Biochemist: The target is the DNA mismatch repair protein MutS from Clostridia: MPYSVTIDLHGQTVESAGQLLTQRLKQLSDEVREVTVLHGFHGGTALRDMVRRYKNPRIERKILGLNQGETIFVIIPKSKKKGEM

The starting nanobody, numbered sequentially along its chain, is: QVQLVESGGGLVQPGGSLRLSCAASGFTFSSYYMNWVRQPPGKGLEWVSDISPRTGRTTYADSVEGRFTIIRDNDKKMVYLQMTSLKTEDTAVYYCARGSFDRDGGDEIIEIDYEGQGTQVTVSS

Computed backbone of the complex, before any changes:
């Protein structure tokens, strides 16, 4: 079974979505390398735009353009430091 | 313009191996992240792996870590995906994709585009 994680932001405000992301990223297990963030597209872009700007030290990079309404966070494993890129 | 041509797919049994190839043209290959993505039957696209243009560092989706290896050859403008220990869950159309840096991000943001027809991988007993 894959260790991928999905965080669904539908129904959140921009502010509460950012808080949810921060909470969920703190709770990731050591094995997780990717998180799929569902933020929608058709009802407006406020969540998408927040996700694009969202900063967290666990995020190595963000991958866009694969599916509308989704962004992938590539995650720094807990046993490594973000620094050698 | 930009062309990405995938090949090397086929039918294999669980536990088998395949190597996919991607021929790239129409852009400065050595300047872009290169990616593999896949579309399982009836599902959306899943990101599989990427490789940095500058450092050659590779990253893998959790579902393929330890089983798949992405390789790039800048001289030949080729990307490969070496797949081992294949599972039925790996059944999908596999696409090679170019990744561009987004100029707005403070974090490193990569926008993926793909243009090819893909190559079918079927893992079935």

Structural biologist: All structures here, and all verdicts on whether a mutation strengthens, weakens or maintains binding, are computed rather than measured.

Biochemist: What does I110T do to the binder?

Structural biologist: It is expected to hurt. The binder's Ile110 forms backbone-to-backbone hydrogen bonds with Lys62 and Leu64 in a target strand, and with threonine the complex cannot be modelled reliably. Threonine has the same backbone groups, so side-chain size or polarity probably matters too.

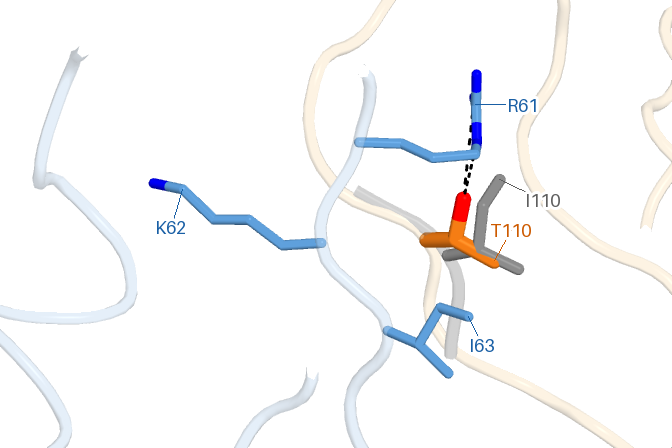
I110T beside target Arg61, Lys62 and Ile63, with the old side chain gray, the new one orange and target residues blue. Each close-up shows one of several predicted models, with close polar atoms joined by dashes; the text goes by what most predictions agree on, which may be fewer bonds.

Biochemist: What about T59I/I110G?

Structural biologist: This variant is less likely to bind, by the model, and its placement is uncertain. Isoleucine lacks the hydroxyl of binder Thr59, which hydrogen-bonds to target Arg61, while glycine may loosen the segment paired with the target strand. Either could be responsible.

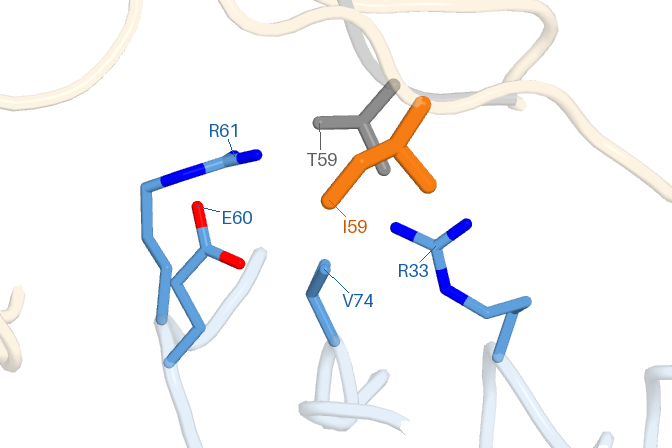
T59I with target Arg33, Glu60, Arg61 and Val74.

Biochemist: And D104R/I109L?

Structural biologist: The pair is predicted to be harmless, without offering a gain. Binder Asp104 only grazes target Arg52, and arginine puts a like charge near it. Leucine at 109 rests against target Lys62 and Leu64 just as isoleucine does. The starting sequence remains the best design so far.

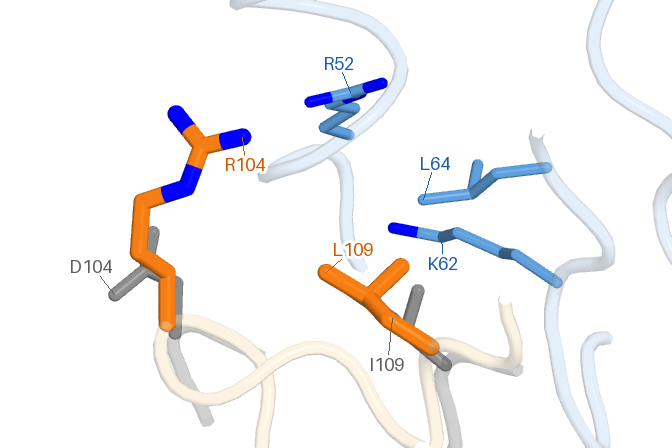
D104R/I109L with target Arg52, Lys62 and Leu64.

Biochemist: How does Y33T/I110V fare?

Structural biologist: It is predicted to be harmful, and no dependable binding arrangement emerges. Binder Tyr33 lies against target Arg61, and threonine cannot supply that broad aromatic surface. Valine also trims the strand-pairing residue at 110, so the two effects cannot be separated.

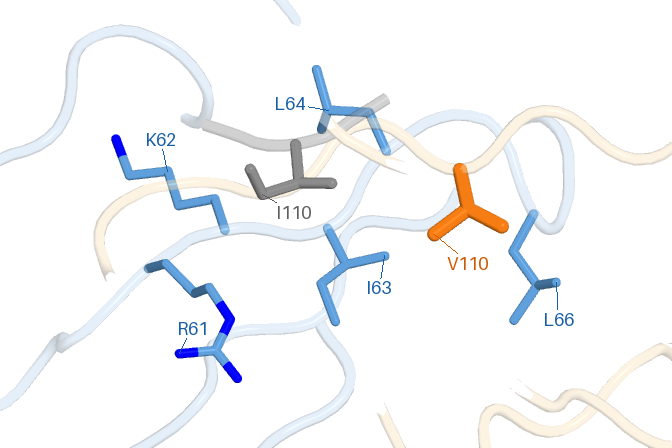
I110V overlaid on the earlier design's pose, with target Arg61 through Leu64 and Leu66.

Biochemist: What happens with D107T?

Structural biologist: It is expected to help greatly. Binder Asp107 merely brushes target Lys55, whereas threonine hydrogen-bonds to the backbone of target Ile59 and sits against Arg61 and Lys62. Binder Glu108 gains a backbone hydrogen bond with target Glu60 and a salt bridge with Arg61. Binder Asp104 now pairs with target Lys55, although binder Asp102 loses its salt bridge to target Arg52. A small, uncharged side chain seems to let the loop settle along the strand. This becomes the best design so far.

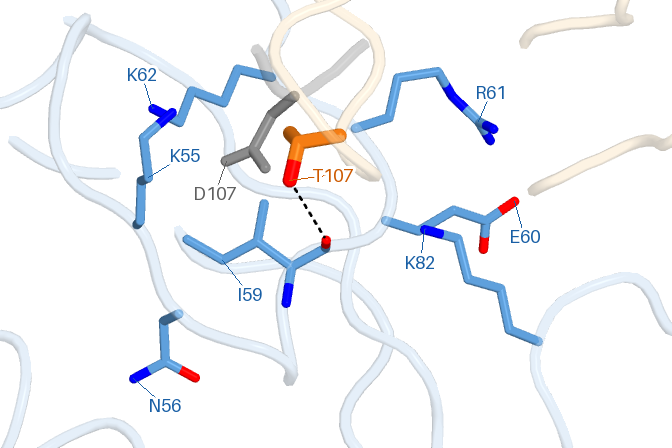
D107T with target Lys55 and Ile59 through Lys62.

Biochemist: From there, what does T107V/I109R do?

Structural biologist: By the model, it makes binding much less likely, leaving no trustworthy pose. Valine has the shape of binder Thr107 but no hydroxyl to offer target Ile59. Arginine replaces binder Ile109, which touches target Lys62 and Leu64, and might be repelled by that lysine. Neither explanation is isolated here.

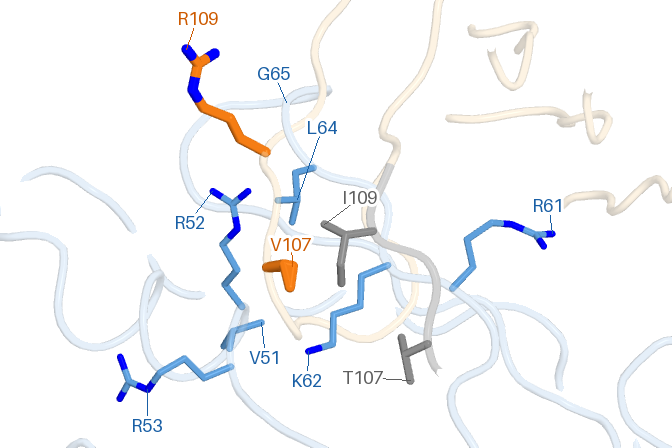
T107V/I109R overlaid on the earlier design's pose, with target Arg52, Arg61, Lys62 and Leu64.

Biochemist: And S31A/T107D?

Structural biologist: That is predicted to be very harmful, and the binder cannot be placed with confidence. Its Ser31 has no stable target contact, while its Thr107 engages target Ile59, Arg61 and Lys62. Restoring aspartate undoes the earlier helpful mutation and is the likelier cause, though alanine may contribute.

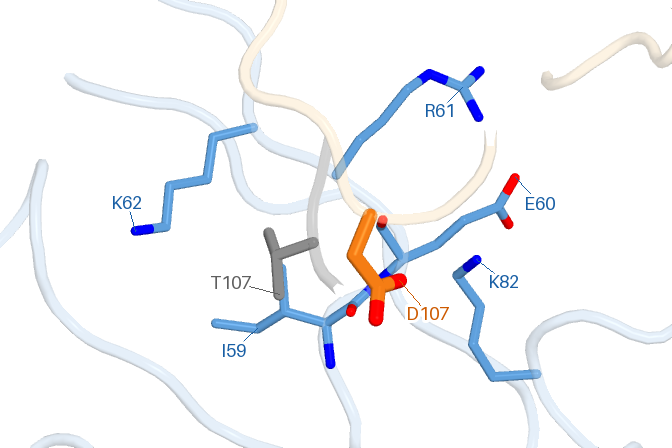
T107D with target Ile59 through Lys62 and Lys82.

Biochemist: What about shortening two side chains with I110V/I112V?

Structural biologist: The variant is about as likely to bind, by the model. Both valines keep their backbone hydrogen bonds to the target strand. Binder Val110 still touches target Arg61 but loses Ile63, while binder Val112 retains target Ile63 and Leu66. Valine is branched and suits strands, like isoleucine, which may explain the tolerance. Neither mutation is carried forward.

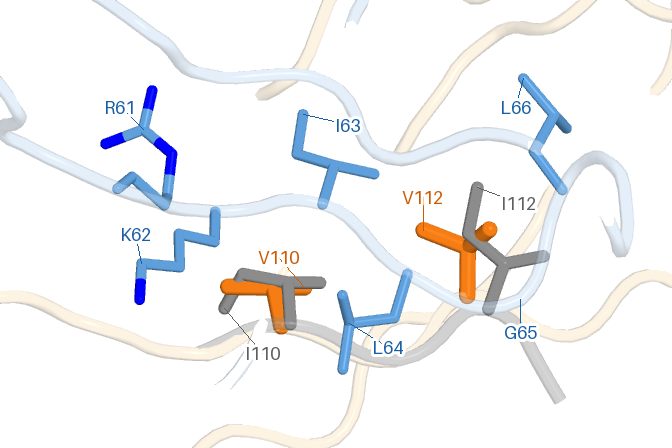
I110V/I112V along target Arg61 through Leu66.

Biochemist: How does T107G/E111R come out?

Structural biologist: It is expected to hurt badly, with no reliable complex to inspect. Glycine removes the binder side chain that meets target Ile59, Arg61 and Lys62. Binder Glu111 lies against target Leu64, and reversing its charge may be unfavorable near such a basic strand.

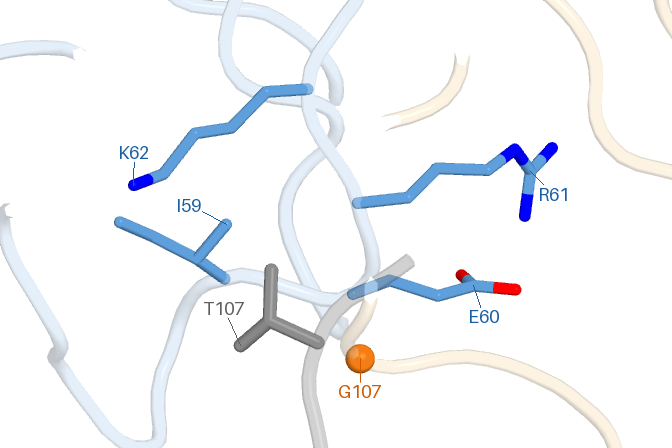
T107G with target Ile59, Glu60, Arg61 and Lys62.

Biochemist: And T107G/I109L?

Structural biologist: This combination is predicted to be harmful. Binder Gly107 makes no lasting contact, and the bonds that binder Asp104 and Glu108 gained alongside threonine disappear. Leucine keeps target Lys62 and Leu64 and adds Arg52, and binder Glu65 gains a salt bridge to target Arg33, apparently without compensating. Since I109L is tolerated in an earlier pair, glycine is the stronger suspect.

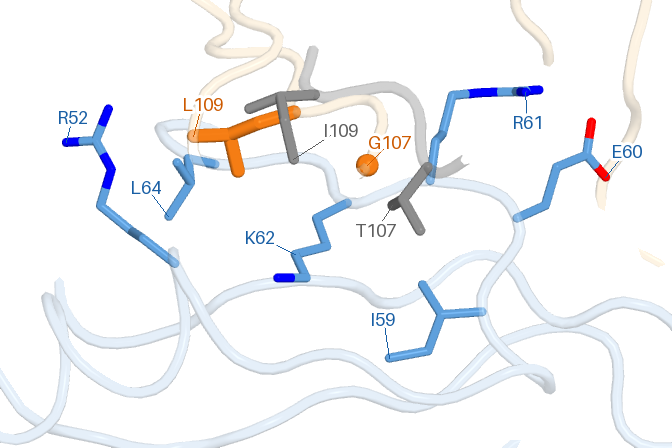
T107G/I109L with target Arg52, Ile59, Arg61, Lys62 and Leu64.

Biochemist: What does I110E/E111T do?

Structural biologist: It makes the binder more likely to bind, by the model. Binder Glu110 keeps the backbone pairing and the contact with target Ile63, and adds a salt bridge to Arg61. Binder Thr111 only skims target Leu64, where glutamate rested. Binder Asp104 gains a backbone hydrogen bond to target Lys55, while binder Thr107 loses its bond to target Ile59 and binder Glu108 its bonds to target Glu60 and Arg61. The new charge pair plausibly drives the gain, but the mutations come together. Both enter the best design so far.

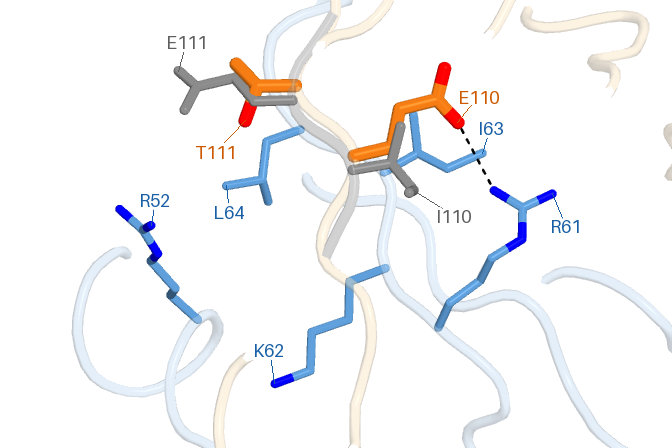
I110E/E111T with target Arg52 and Arg61 through Leu64.

Biochemist: What about T111W/I112A?

Structural biologist: The prediction is that it is very harmful, and the pose becomes uncertain. Binder Ile112 covers target Ile63 and Leu66, a hydrophobic patch that alanine is probably too short to fill. Tryptophan also adds considerable bulk where binder Thr111 hardly reaches target Leu64.

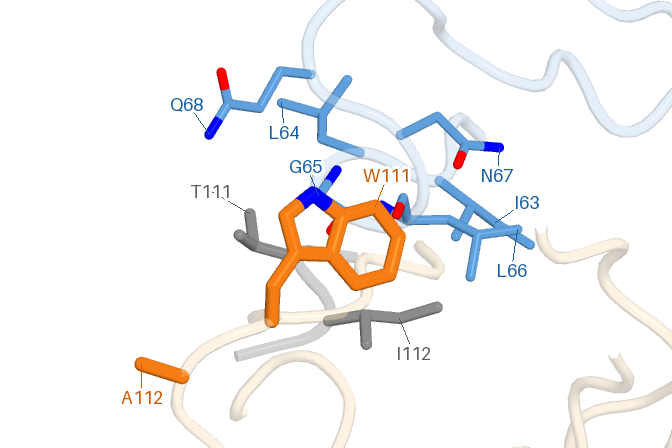
T111W/I112A overlaid on the earlier design's pose, with target Ile63 through Gln68.

Biochemist: And T107E/E110I?

Structural biologist: Binding is far less likely, by the model. Binder Thr107 simply leans on target Lys62, whereas glutamate forms salt bridges with both Lys55 and Lys62. Isoleucine at 110 keeps the backbone bonds but gives up the bridge to target Arg61 and the contact with Ile63. Where a charge pair sits may matter more than adding new ones.

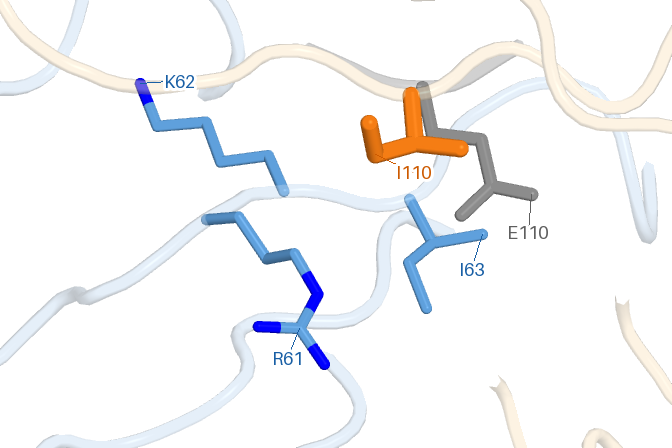
E110I with target Arg61, Lys62 and Ile63.

Biochemist: How about E110V/T111N?

Structural biologist: It is expected to hurt considerably. Binder Val110 keeps the backbone pairing and touches target Arg61 but cannot balance its charge, and binder Asn111 settles against target Leu64. Binder Ile112 also loses target Leu66. Gains elsewhere, including a hydrogen bond from binder Tyr33 to target Arg61, seem insufficient. This again suggests that glutamate at 110 is valuable, without isolating it.

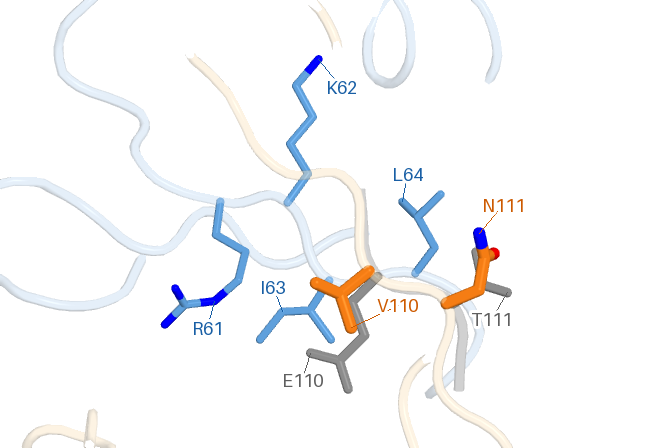
E110V/T111N with target Arg61 through Leu64.

Biochemist: What happens with T107A/E108S?

Structural biologist: The variant is much less likely to bind, by the model, which finds no convincing placement. Binder Thr107 contacts target Lys62, and binder Glu108 pairs with that residue's backbone. Serine could in principle keep this bond, so the smaller side chains may instead fail to support the loop's shape.

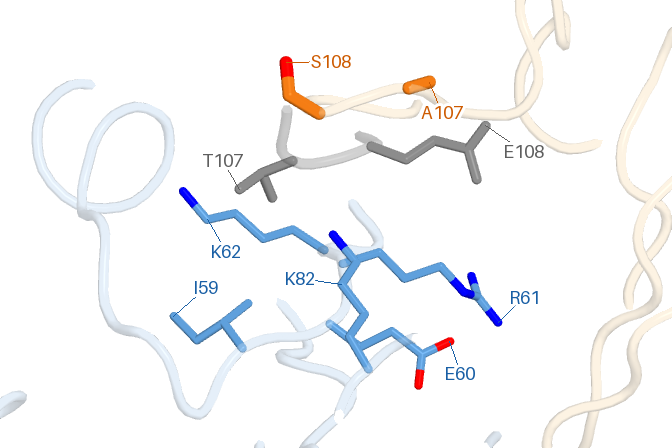
T107A/E108S overlaid on the earlier design's pose, with target Ile59 through Lys62 and Lys82.

Biochemist: And D50K/I109L?

Structural biologist: That pair is predicted to be very harmful, with no well-defined complex. Binder Asp50 forms a salt bridge with target Arg61, and lysine would turn attraction into repulsion. This is the likelier cause, because leucine at 109 preserves the contact with target Leu64 in earlier variants.

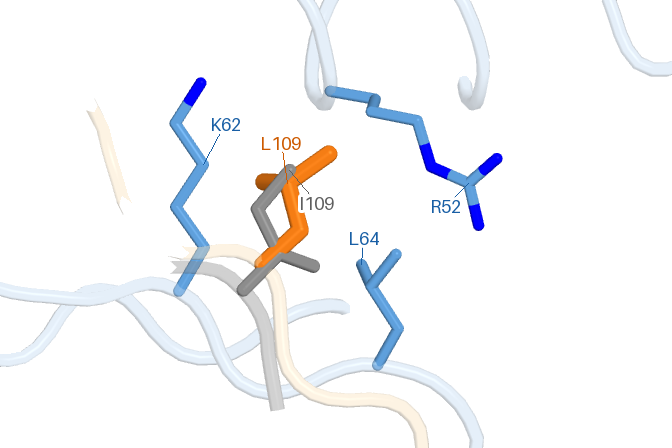
I109L with target Arg52, Lys62 and Leu64.

Biochemist: What does T55G do by itself?

Structural biologist: It is expected to hurt a great deal. Neither threonine nor glycine at this binder position holds a target contact, so direct interactions do not explain it. Elsewhere, binder Asp62 lets go of target Arg33, and binder Ile112 of target Leu66. Added loop flexibility might shift the binder, but that is conjecture.

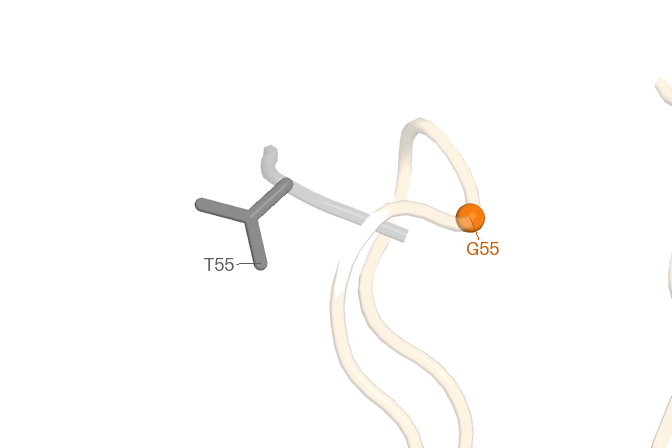
T55G, with the old binder overlaid on the new pose and no target residue near enough to draw.

Biochemist: How does R54K/D102E fare?

Structural biologist: It is predicted to be helpful. Both mutations preserve charge, and neither binder position contacts the target consistently, before or after. The only new feature is binder Arg57 approaching the like-charged target Lys80, so the contacts leave the gain unexplained. Both mutations join the best design so far.

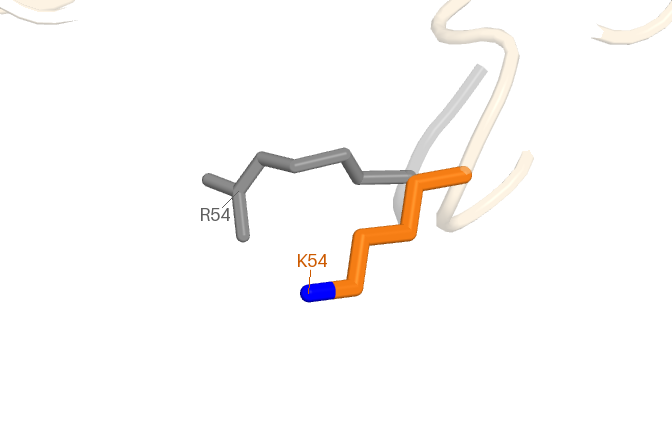
R54K, with no target residue near enough to draw.

Biochemist: And Y33Q/T59Y?

Structural biologist: That is expected to hurt. Binder Gln33 scarcely reaches target Arg61, which the tyrosine ring lay against. Binder Tyr59 touches that arginine but hydrogen-bonds to target Glu60 instead. Binder Glu108 regains its bonds to target Glu60 and Arg61, while binder Trp47 loses target Glu34 and Ile72. Lost aromatic packing may outweigh the new bonds, and neither mutation is kept.

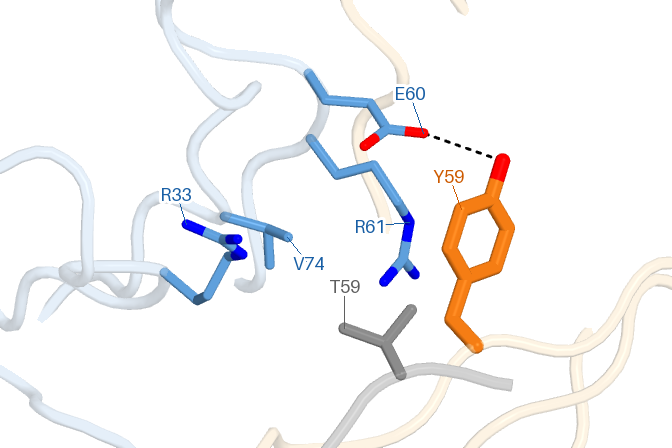
T59Y with target Arg33, Glu60, Arg61 and Val74.

Biochemist: Which design is best overall?

Structural biologist: The one carrying R54K/D102E/D107T/I110E/E111T. By the model, it is far more likely to bind than the starting nanobody, and its interface is predicted with confidence. Its sequence is: QVQLVESGGGLVQPGGSLRLSCAASGFTFSSYYMNWVRQPPGKGLEWVSDISPKTGRTTYADSVEGRFTIIRDNDKKMVYLQMTSLKTEDTAVYYCARGSFERDGGTEIETIDYEGQGTQVTVSS

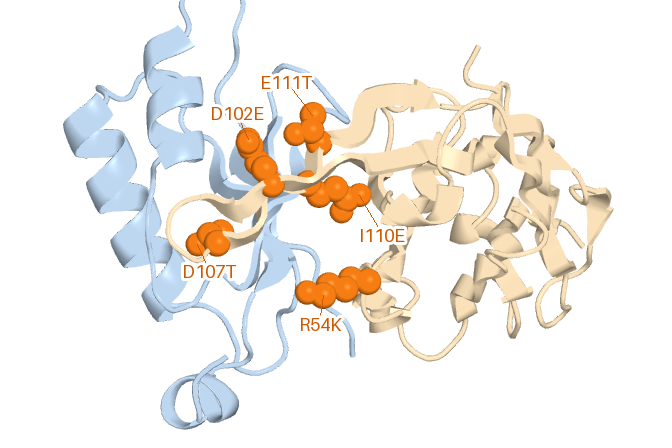
The whole final complex, with the target pale blue, the binder pale orange and side chains that differ from the start as orange spheres.

Biochemist: What does this target want from a binder?

Structural biologist: The predictions favor a binder whose residues 108, 110 and 112 pair through their backbones with target Lys62 and Leu64. They also favor surrounding target Arg61 with acidic side chains at binder positions 50 and 110, an aromatic ring at 33 and threonine at 59. Small, polar, uncharged threonine at 107 has the clearest support, since it helps as a single mutation.

Hydrophobic side chains suit binder positions 109 and 112, against target Ile63, Leu64 and Leu66, with leucine tolerated at 109 and valine at 112. Binder Val37, Leu45 and Trp47 add packing, binder Arg57 pairs with target Glu60, and binder Asp62 holds target Arg33, though no variant probes those positions.

The predictions disfavor threonine at 110 and glycine at 55, even though the latter makes no steady contact. With less certainty, because the mutations come in pairs, they also argue against replacing binder Thr107, placing positive charge at 50, 109 or 111, removing the ring at 33, or shrinking 112 to alanine.